# Substitutions in an antibody Fv against a DUF427 protein

The starting design is an antibody Fv modeled against a DUF427 domain-containing protein from Pseudomonadota. Structures and binding effects are all computed estimates, untested by experiment.

Target: MTHTAIWHGKVIAASDRTLEVGGYVYFPRESVQMELLTASARTADDLKCPHGVRFYDLADGGAVSKRAAWSYEAPQPAMKPVDHWIGFWEDVEIK

Starting design: VH: QVQLVESGPGRVKPSQTLSLTCTVSGDSISDGYYDLNWIRQPAGKELEWIGRIQPSGVVSYNPSLKSRVTISVDRSKNEFSLTLNSVTAADTAVYFCGRNNIFIPEEYWGQGTLVTVSS VL: AIQMTQSPSTLSASVGDRVTITCRASQDIGADLAWYQQKPGKAPKLLIYDASNLYSGVPTRFSGSGSGTEFTLTISSLQPDDFASYYCQQYFRGYTFGRGTKVEIK

Backbone model:
Amino acid sequence: MTHTAIWHGKVIAASDRTLEVGGYVYFPRESVQMELLTASARTADDLKCPHGVRFYDLADGGAVSKRAAWSYEAPQPAMKPVDHWIGFWEDVEIK
Amino acid sequence: QVQLVESGPGRVKPSQTLSLTCTVSGDSISDGYYDLNWIRQPAGKELEWIGRIQPSGVVSYNPSLKSRVTISVDRSKNEFSLTLNSVTAADTAVYFCGRNNIFIPEEYWGQGTLVTVSS
Amino acid sequence: AIQMTQSPSTLSASVGDRVTITCRASQDIGADLAWYQQKPGKAPKLLIYDASNLYSGVPTRFSGSGSGTEFTLTISSLQPDDFASYYCQQYFRGYTFGRGTKVEIK
């Protein structure tokens, strides 16, 4: 599938090899501007995820969106297709 | 403790619009990664997913209902709503609202409300 | 849309019986399947998610298995509280429920 992720007017991911799982779009890690992503501090709730979810903050200059991206980094079979791929949350527009 | 409660009229005339609101109490729908769902069940029949909304306003609808359905969210009131246009007797059902966390296995359902479309 | 074919539609059983309910998807859904219990006049309750994971607070007599297109819910020793309707639900693409299995007392 083909998608573009736009954050505050900036293209932060673009791929024709995206996957949609459970109604959410996932980008191959190589298609994402990972230099804009910093791993968020892991919370107790994050540890309840059966798929080893890791959240990322987006930052570029003075703009910051905390926990606006995620990745399943120890997925069980249901999420294996998107192992270490990047999903984006509400202030990231997916086209 | 998190609770979801459906409210709206129990009876709607054919060709009119069905409107329901789900009120969430016990925490804020803005403070988590939630799908906010509407599901219905006609008497003696299977559950049917109507659609979902994220707190940001992003929606996804059942393709079979998409032309008639609108789901909206009001973060300030901790509510989300369903409208279904041009109803017929086939839309008579118990309507449930639901909230699930996207990342952890946690979900809550309302008790359901019967909506009867009188023909 | 992904169709879910659930069998049997009705099952008569006694307390202590081992009960199995099957669900077949019209296409490969991986492990994106949940099982629900529903009693009359009540909302469904989640039992199993991701085909085989037991939801918090659900008795261990409930178990799920399968992947791809074939899935099974098992109740190892039926209890009085287990007489209810059971639904599978896929969430691979859109959400589709099975038609349900009513488990009745024999």

Binder residues carry VH or VL and are numbered sequentially along each chain; unprefixed residues are the target's. VH Phe103 rests against Val53, Phe55, Trp70 and Tyr72, while VH Asp35 and VH Gln54 hydrogen-bond to Tyr24. The VL loops reach Gly22, His51 and Gln76 to Ala78.

## VL Phe92 to Arg

What does this substitution do to binding?

Result: It enhances predicted binding and is carried forward. This CDR-L3 position's backbone hydrogen bond moves from Gly22 to Gly23, and VH picks up contacts with Cys49 and Pro50. Arginine may suit the nearby acidic Glu20, though this model shows no salt bridge between them.

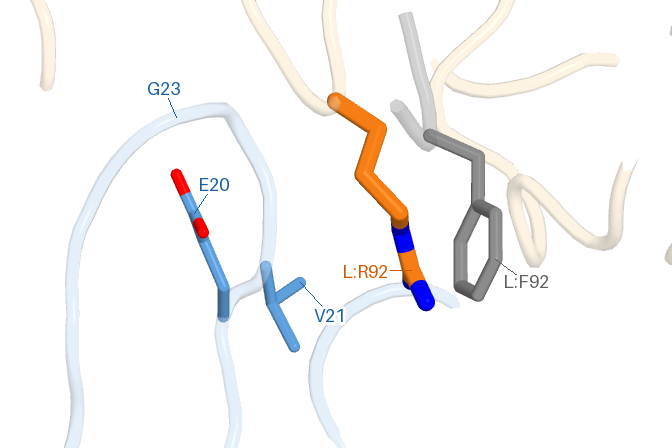
VL Phe92 to Arg near Glu20, Val21 and Gly23, with the old side chain gray, the new one orange and target residues blue. Here and below, any dashes link polar atoms that lie close in one sampled model; the discussion ignores those that don't recur across predictions.

## VL Asp32 to Ile

Would this help or hurt?

Result: It helps in the prediction and is kept. The CDR-L1 aspartate touches Val21 and hydrogen-bonds to the Gly22 backbone; isoleucine instead leans on Ala78. These nonpolar neighbors probably accommodate a hydrocarbon more easily than a charge.

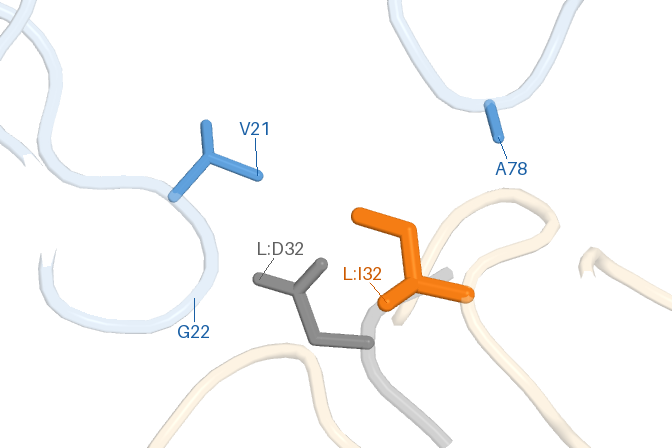
VL Asp32 to Ile near Val21, Gly22 and Ala78.

## VH Gly32 to Arg, Gln54 to Arg and Ser60 to Arg

Is there a binding penalty?

Result: None is predicted, and no bonus either. VH Arg32 adds backbone hydrogen bonds to Lys66 and Arg67 but approaches Arg67's positive charge. VH Arg54 trades Gly23 and Tyr24 for Trp89, and VH Arg60 only grazes Gly23. Gains and costs may cancel.

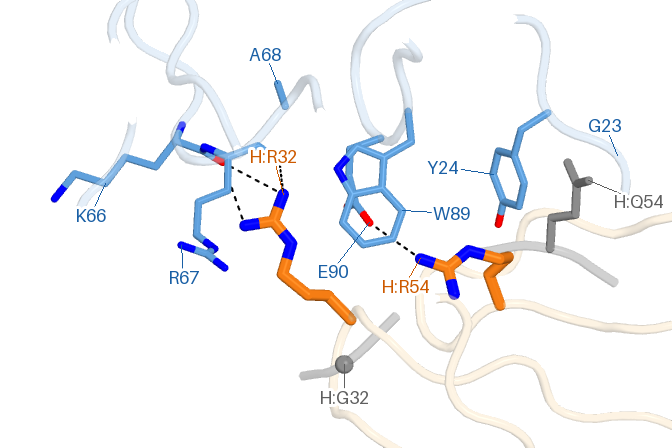
VH Gly32 to Arg and Gln54 to Arg near Gly23, Tyr24, Lys66, Arg67 and Trp89.

## VL Arg92 to Tyr

Can this mutant out-bind the best design so far?

Result: No, the prediction is a tie. In that design, VL Arg92 touches Val21 and bonds to the Glu20 and Gly22 backbones. Tyrosine loses only the Glu20 bond, so positive charge appears dispensable here.

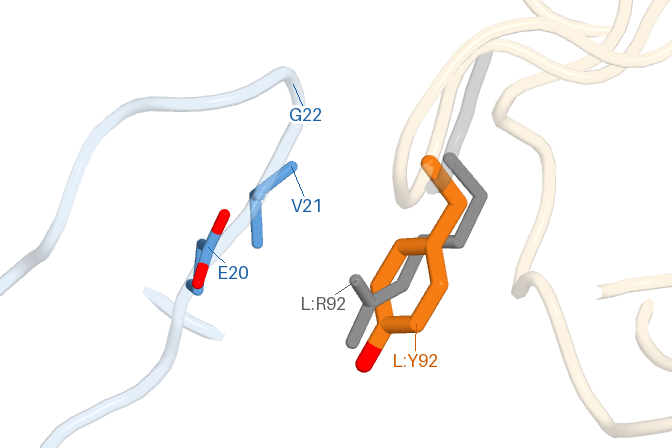
VL Arg92 to Tyr near Glu20, Val21 and Gly22.

## VL Ala31 to Pro, Tyr49 to Met and Asp50 to Ile

Does this improve or worsen binding?

Result: It greatly worsens predicted binding. VL Pro31 and VL Ile50 still meet Ala78, but isoleucine cannot reproduce the aspartate's hydrogen bond to His51. Framework VL Met49 loses a faint Pro50 contact, and bonds to Gln76 and from VL Arg92 to Gly22 disappear. No single substitution can be blamed.

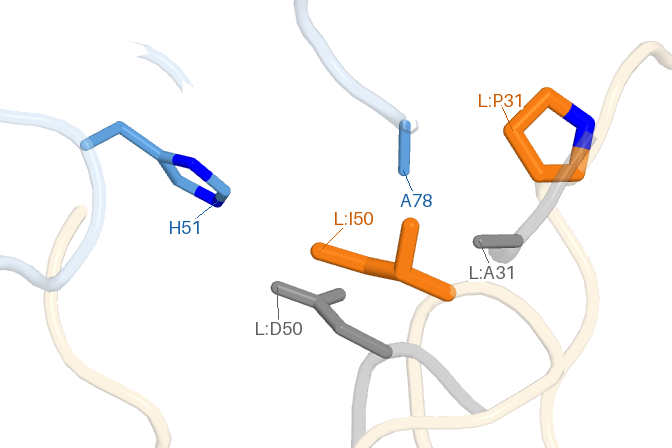
VL Asp50 to Ile and Ala31 to Pro near His51 and Ala78.

## VH Phe103 to Thr

Is it true that this impairs recognition?

Result: True, in the prediction. Threonine at this CDR-H3 position still reaches Val53, Phe55, Trp70 and Tyr72. Being small and polar, it probably covers this largely aromatic patch less well than a phenyl ring.

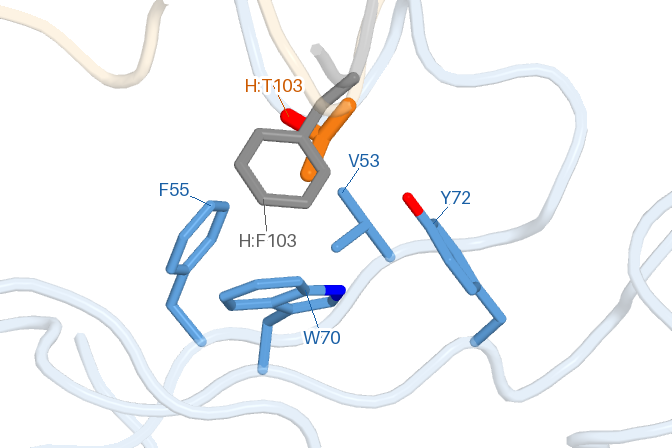
VH Phe103 to Thr near Val53, Phe55, Trp70 and Tyr72.

## VH Ile102 to Val, VH Phe103 to Thr and VL Tyr91 to Pro

What is the consequence for binding?

Result: Predicted binding is reduced. VH Val102 keeps Tyr24, VL Pro91 skims Gly22 as tyrosine does, and VH Thr103 loses Trp70. The threonine, unfavorable alone, could account for the decline.

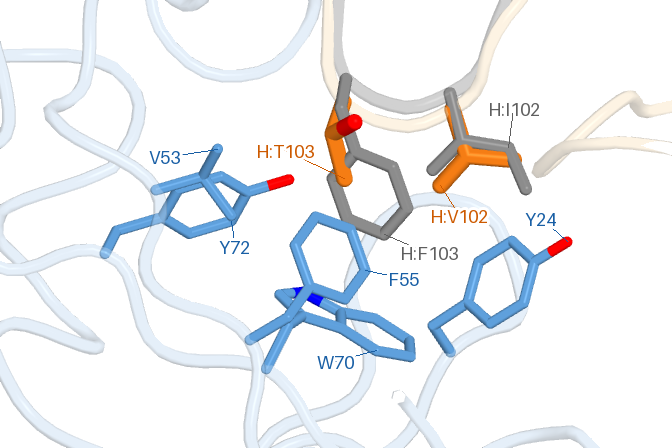
VH Phe103 to Thr and Ile102 to Val near Tyr24, Val53, Phe55, Trp70 and Tyr72.

## VH Gly32 to Arg

Does this substitution alone help or hurt?

Result: Neither, by the prediction. Glycine has no stable contact, whereas arginine forms a salt bridge with Glu90, bonds to the Lys66 backbone and touches Trp89. Repulsion from Arg67 may offset these additions.

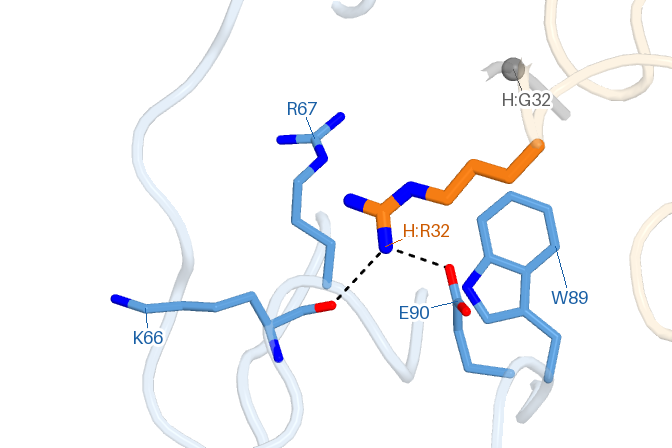
VH Gly32 to Arg near Lys66, Arg67, Trp89 and Glu90.

## VH Asp35 to Ser, VH Pro55 to Ala and VL Asp50 to Ala

Do these carry a penalty?

Result: Yes, a large predicted one. The original residues hydrogen-bond to Tyr24, rest on Trp89 and hydrogen-bond to His51, respectively. Trimming all three may remove too much support, but the mutant cannot be placed reliably, so its contacts are unknown.

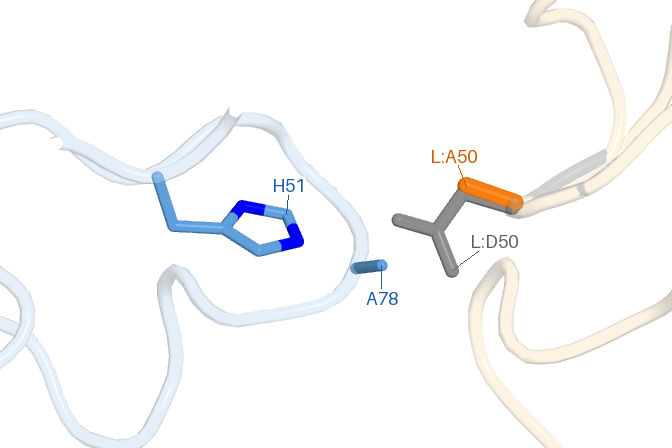
VL Asp50 to Ala near His51 and Ala78, with the mutant laid onto the earlier design's pose.

## VL Ala31 to Leu

Can leucine beat the best design so far?

Result: No, predicted binding is about level. The longer side chain extends from Ala78 to Pro77, while VL Asp50 loses its His51 bond. Extra nonpolar contact here seems insufficient by itself.

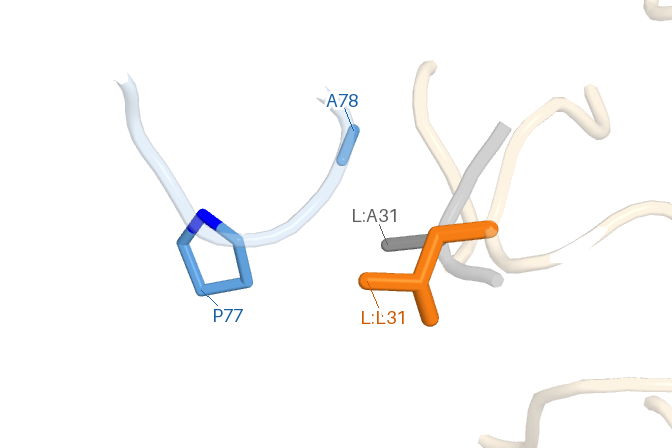
VL Ala31 to Leu near Pro77 and Ala78.

## VH Tyr33 to Trp, VH Ile104 to Trp and VL Asp50 to His

Is binding better or worse?

Result: It is predicted to be far worse. VH Trp33 keeps Phe55 and gains Asp45 but gives up Trp89 and the Arg67 hydrogen bond. VH Trp104 shifts from Asp45 toward Cys49 and Pro50, and VL His50 exchanges the His51 bond for Met79 contact. The larger rings may fit poorly, though their effects cannot be separated.

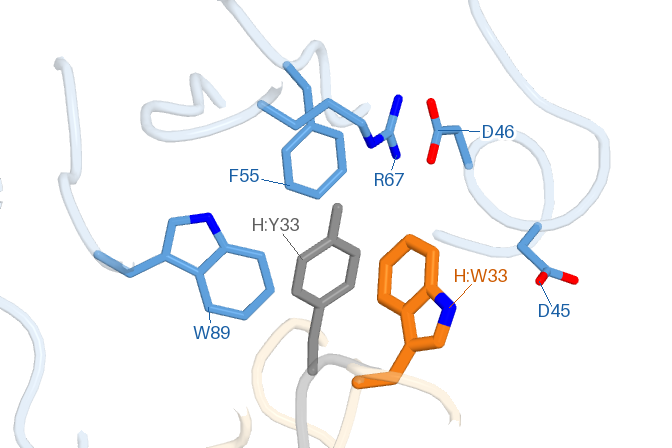
VH Tyr33 to Trp near Asp45, Phe55, Arg67 and Trp89.

## VH Gln54 to Arg

True or false: this impairs recognition?

Result: False; predicted recognition holds steady. Arginine keeps glutamine's Gly23 bond and Tyr24 packing, adding a Tyr24 hydrogen bond and Trp89 contact. Neighboring bonds rearrange, and this CDR-H2 site seems to accept either long polar residue.

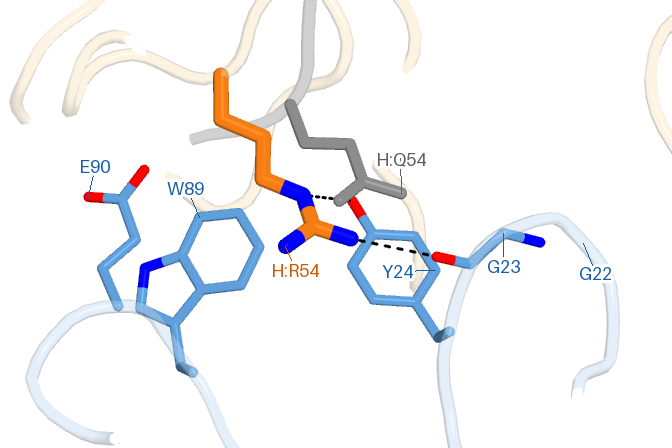
VH Gln54 to Arg near Gly23, Tyr24 and Trp89.

## VH Asp35 to Glu, VH Ile102 to Val and VL Ala31 to Leu

How does binding respond?

Result: Predicted binding is enhanced, and all three are carried forward. The longer VH Glu35 keeps the Tyr24 hydrogen bond and also packs against that residue. VH Val102 touches Trp89 as well as Tyr24, and VL Leu31 adds Pro77. Since leucine alone is neutral, a better fit around Tyr24 is plausible, but neither VH substitution is tested alone.

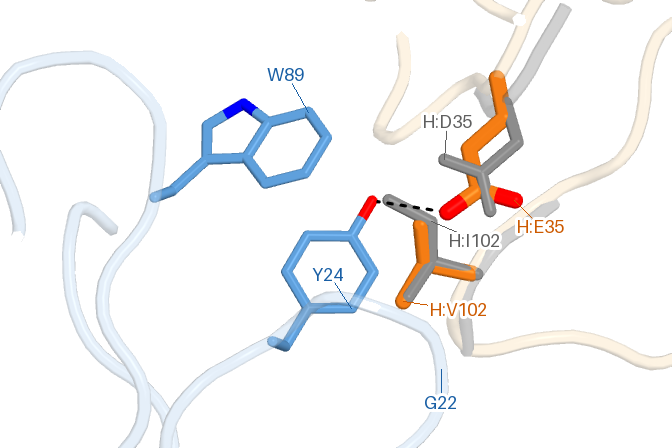
VH Ile102 to Val and Asp35 to Glu near Gly22, Tyr24 and Trp89.

## VH Phe103 to Tyr

Would an added hydroxyl help or hurt?

Result: It hurts predicted binding. Tyrosine gains a hydrogen bond to Asp46 and keeps Cys49, Val53, Phe55 and Tyr72, but loses Trp70. Accommodating the hydroxyl may pull the ring from its preferred seat.

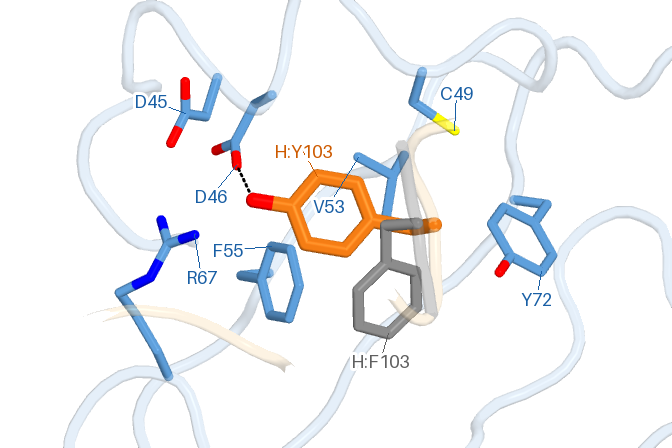
VH Phe103 to Tyr near Asp46, Cys49, Val53, Phe55 and Tyr72.

## VH Ser56 to Thr

Is there any cost to binding?

Result: The prediction shows neither cost nor benefit. Threonine stays against Glu90 but lacks serine's backbone hydrogen bond to it, suggesting that this CDR-H2 bond contributes little.

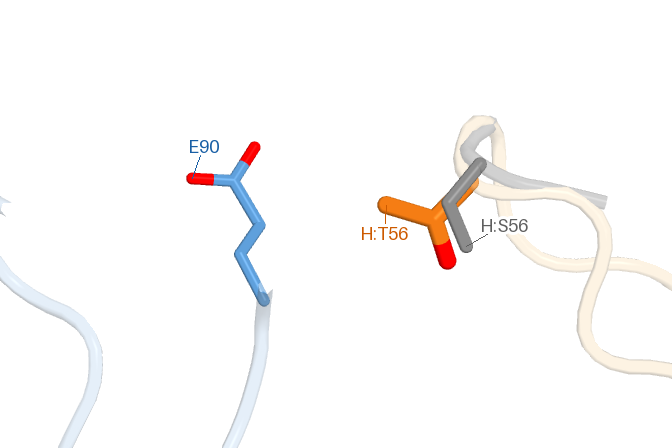
VH Ser56 to Thr near Glu90.

## VL Leu31 to Val, Ile32 to Asp and Asp50 to Trp

Can this combination out-bind the best design so far?

Result: No, it is predicted to fall short. VL Val31 loses Pro77, and VL Asp32 leaves Val21 and Ala78 to bond with the Gly22 backbone. VL Trp50 spreads over Pro50, His51, Ala78 and Met79 without the His51 hydrogen bond. Undoing the favorable isoleucine probably contributes.

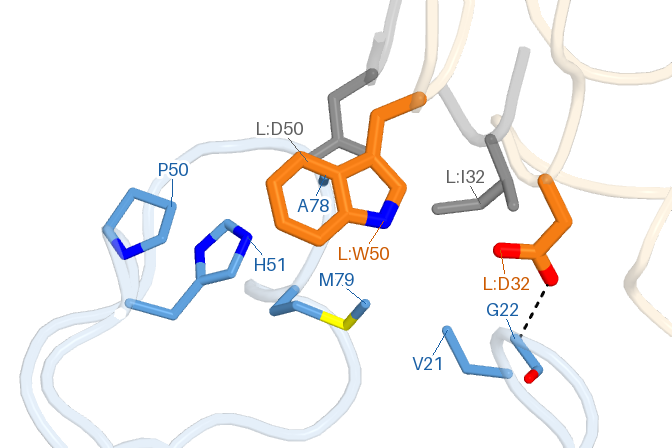
VL Asp50 to Trp and Ile32 to Asp near Val21, Gly22, Pro50, His51, Ala78 and Met79.

## VL Leu31 to Val

Does valine alone improve or worsen binding?

Result: Neither; the prediction looks neutral. Valine retains Pro77 and Ala78, so side-chain length seems flexible here. The bond from VL Asp50 to His51 again lapses without evident cost.

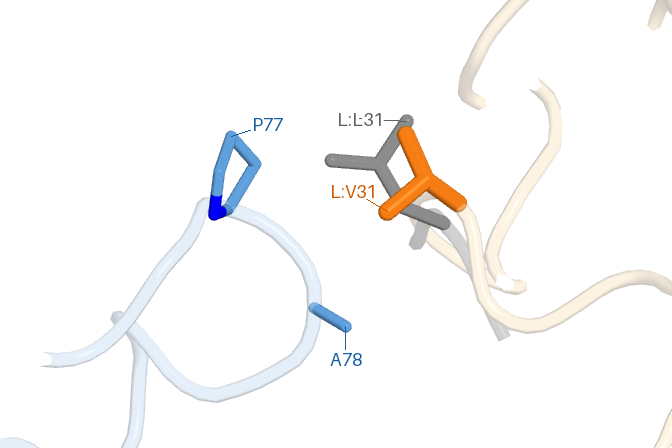
VL Leu31 to Val near Pro77 and Ala78.

## VH Pro55 to Lys, Ser56 to Val and Phe103 to Glu

Would recognition suffer?

Result: Yes, severely, according to the prediction. The original proline and serine lie by Glu90, and the phenylalanine covers the aromatic patch. No dependable pose emerges for the mutant. A carboxylate on that nonpolar surface, near Asp45 and Asp46, is a likely culprit but is not isolated.

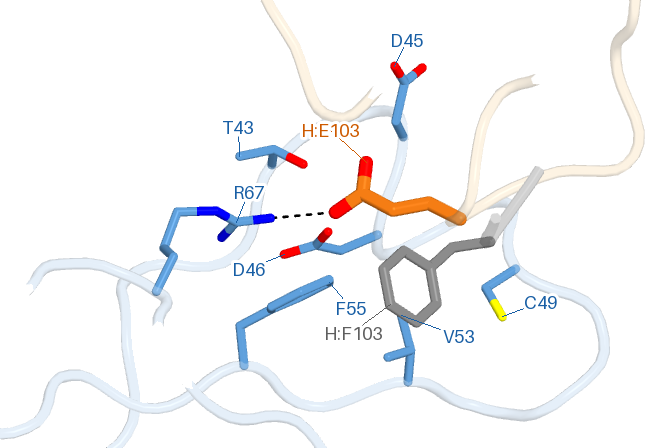
VH Phe103 to Glu near Asp45, Asp46, Cys49, Val53 and Phe55.

## The final design

The best design overall carries VH Asp35 to Glu and Ile102 to Val, with VL Ala31 to Leu, Asp32 to Ile and Phe92 to Arg. Its modeled interface is confident, and its predicted binding far exceeds the starting design's.

Final design: VH: QVQLVESGPGRVKPSQTLSLTCTVSGDSISDGYYELNWIRQPAGKELEWIGRIQPSGVVSYNPSLKSRVTISVDRSKNEFSLTLNSVTAADTAVYFCGRNNVFIPEEYWGQGTLVTVSS VL: AIQMTQSPSTLSASVGDRVTITCRASQDIGLILAWYQQKPGKAPKLLIYDASNLYSGVPTRFSGSGSGTEFTLTISSLQPDDFASYYCQQYRRGYTFGRGTKVEIK

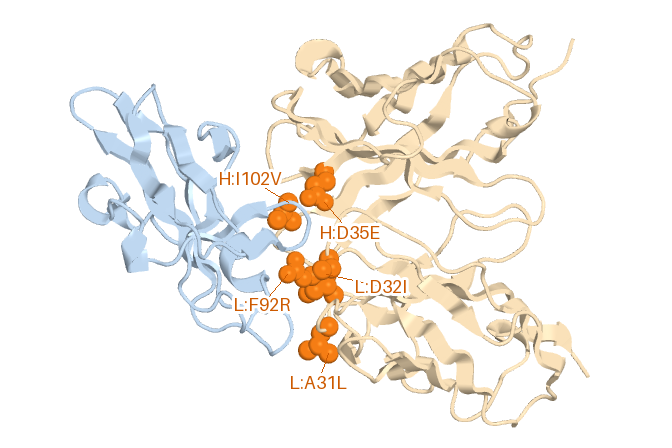
The final complex, with the target pale blue, the binder pale orange and side chains that differ from the start as orange spheres.

## What this target wants from a binder

The predictions favor phenylalanine at VH 103, against Cys49, Val53, Phe55, Trp70 and Tyr72; smaller or more polar replacements are best avoided. Around Tyr24 and Trp89, they favor VH Glu35 and VH Val102 as part of a combination, with a long polar residue at VH 54. In the final model, VH Tyr33 spans Phe55, Arg67 and Trp89, and VH Ile104 meets Asp45 and Lys48.

On the VL side, the predictions prefer isoleucine to aspartate at 32, beside Val21 and Ala78, and accept alanine, valine or leucine at 31. Arginine or tyrosine serves at VL 92, where the backbone bonds to Gly22, while VL Arg93 pairs with Glu20.

VL Asp50 is prudent to keep: every mutant replacing it has worse predicted binding, although each carries other substitutions and its His51 bond can lapse harmlessly. Added arginines at VH 32, 54 and 60 bring no predicted gain, and a new hydrogen bond or salt bridge does not by itself make a better design.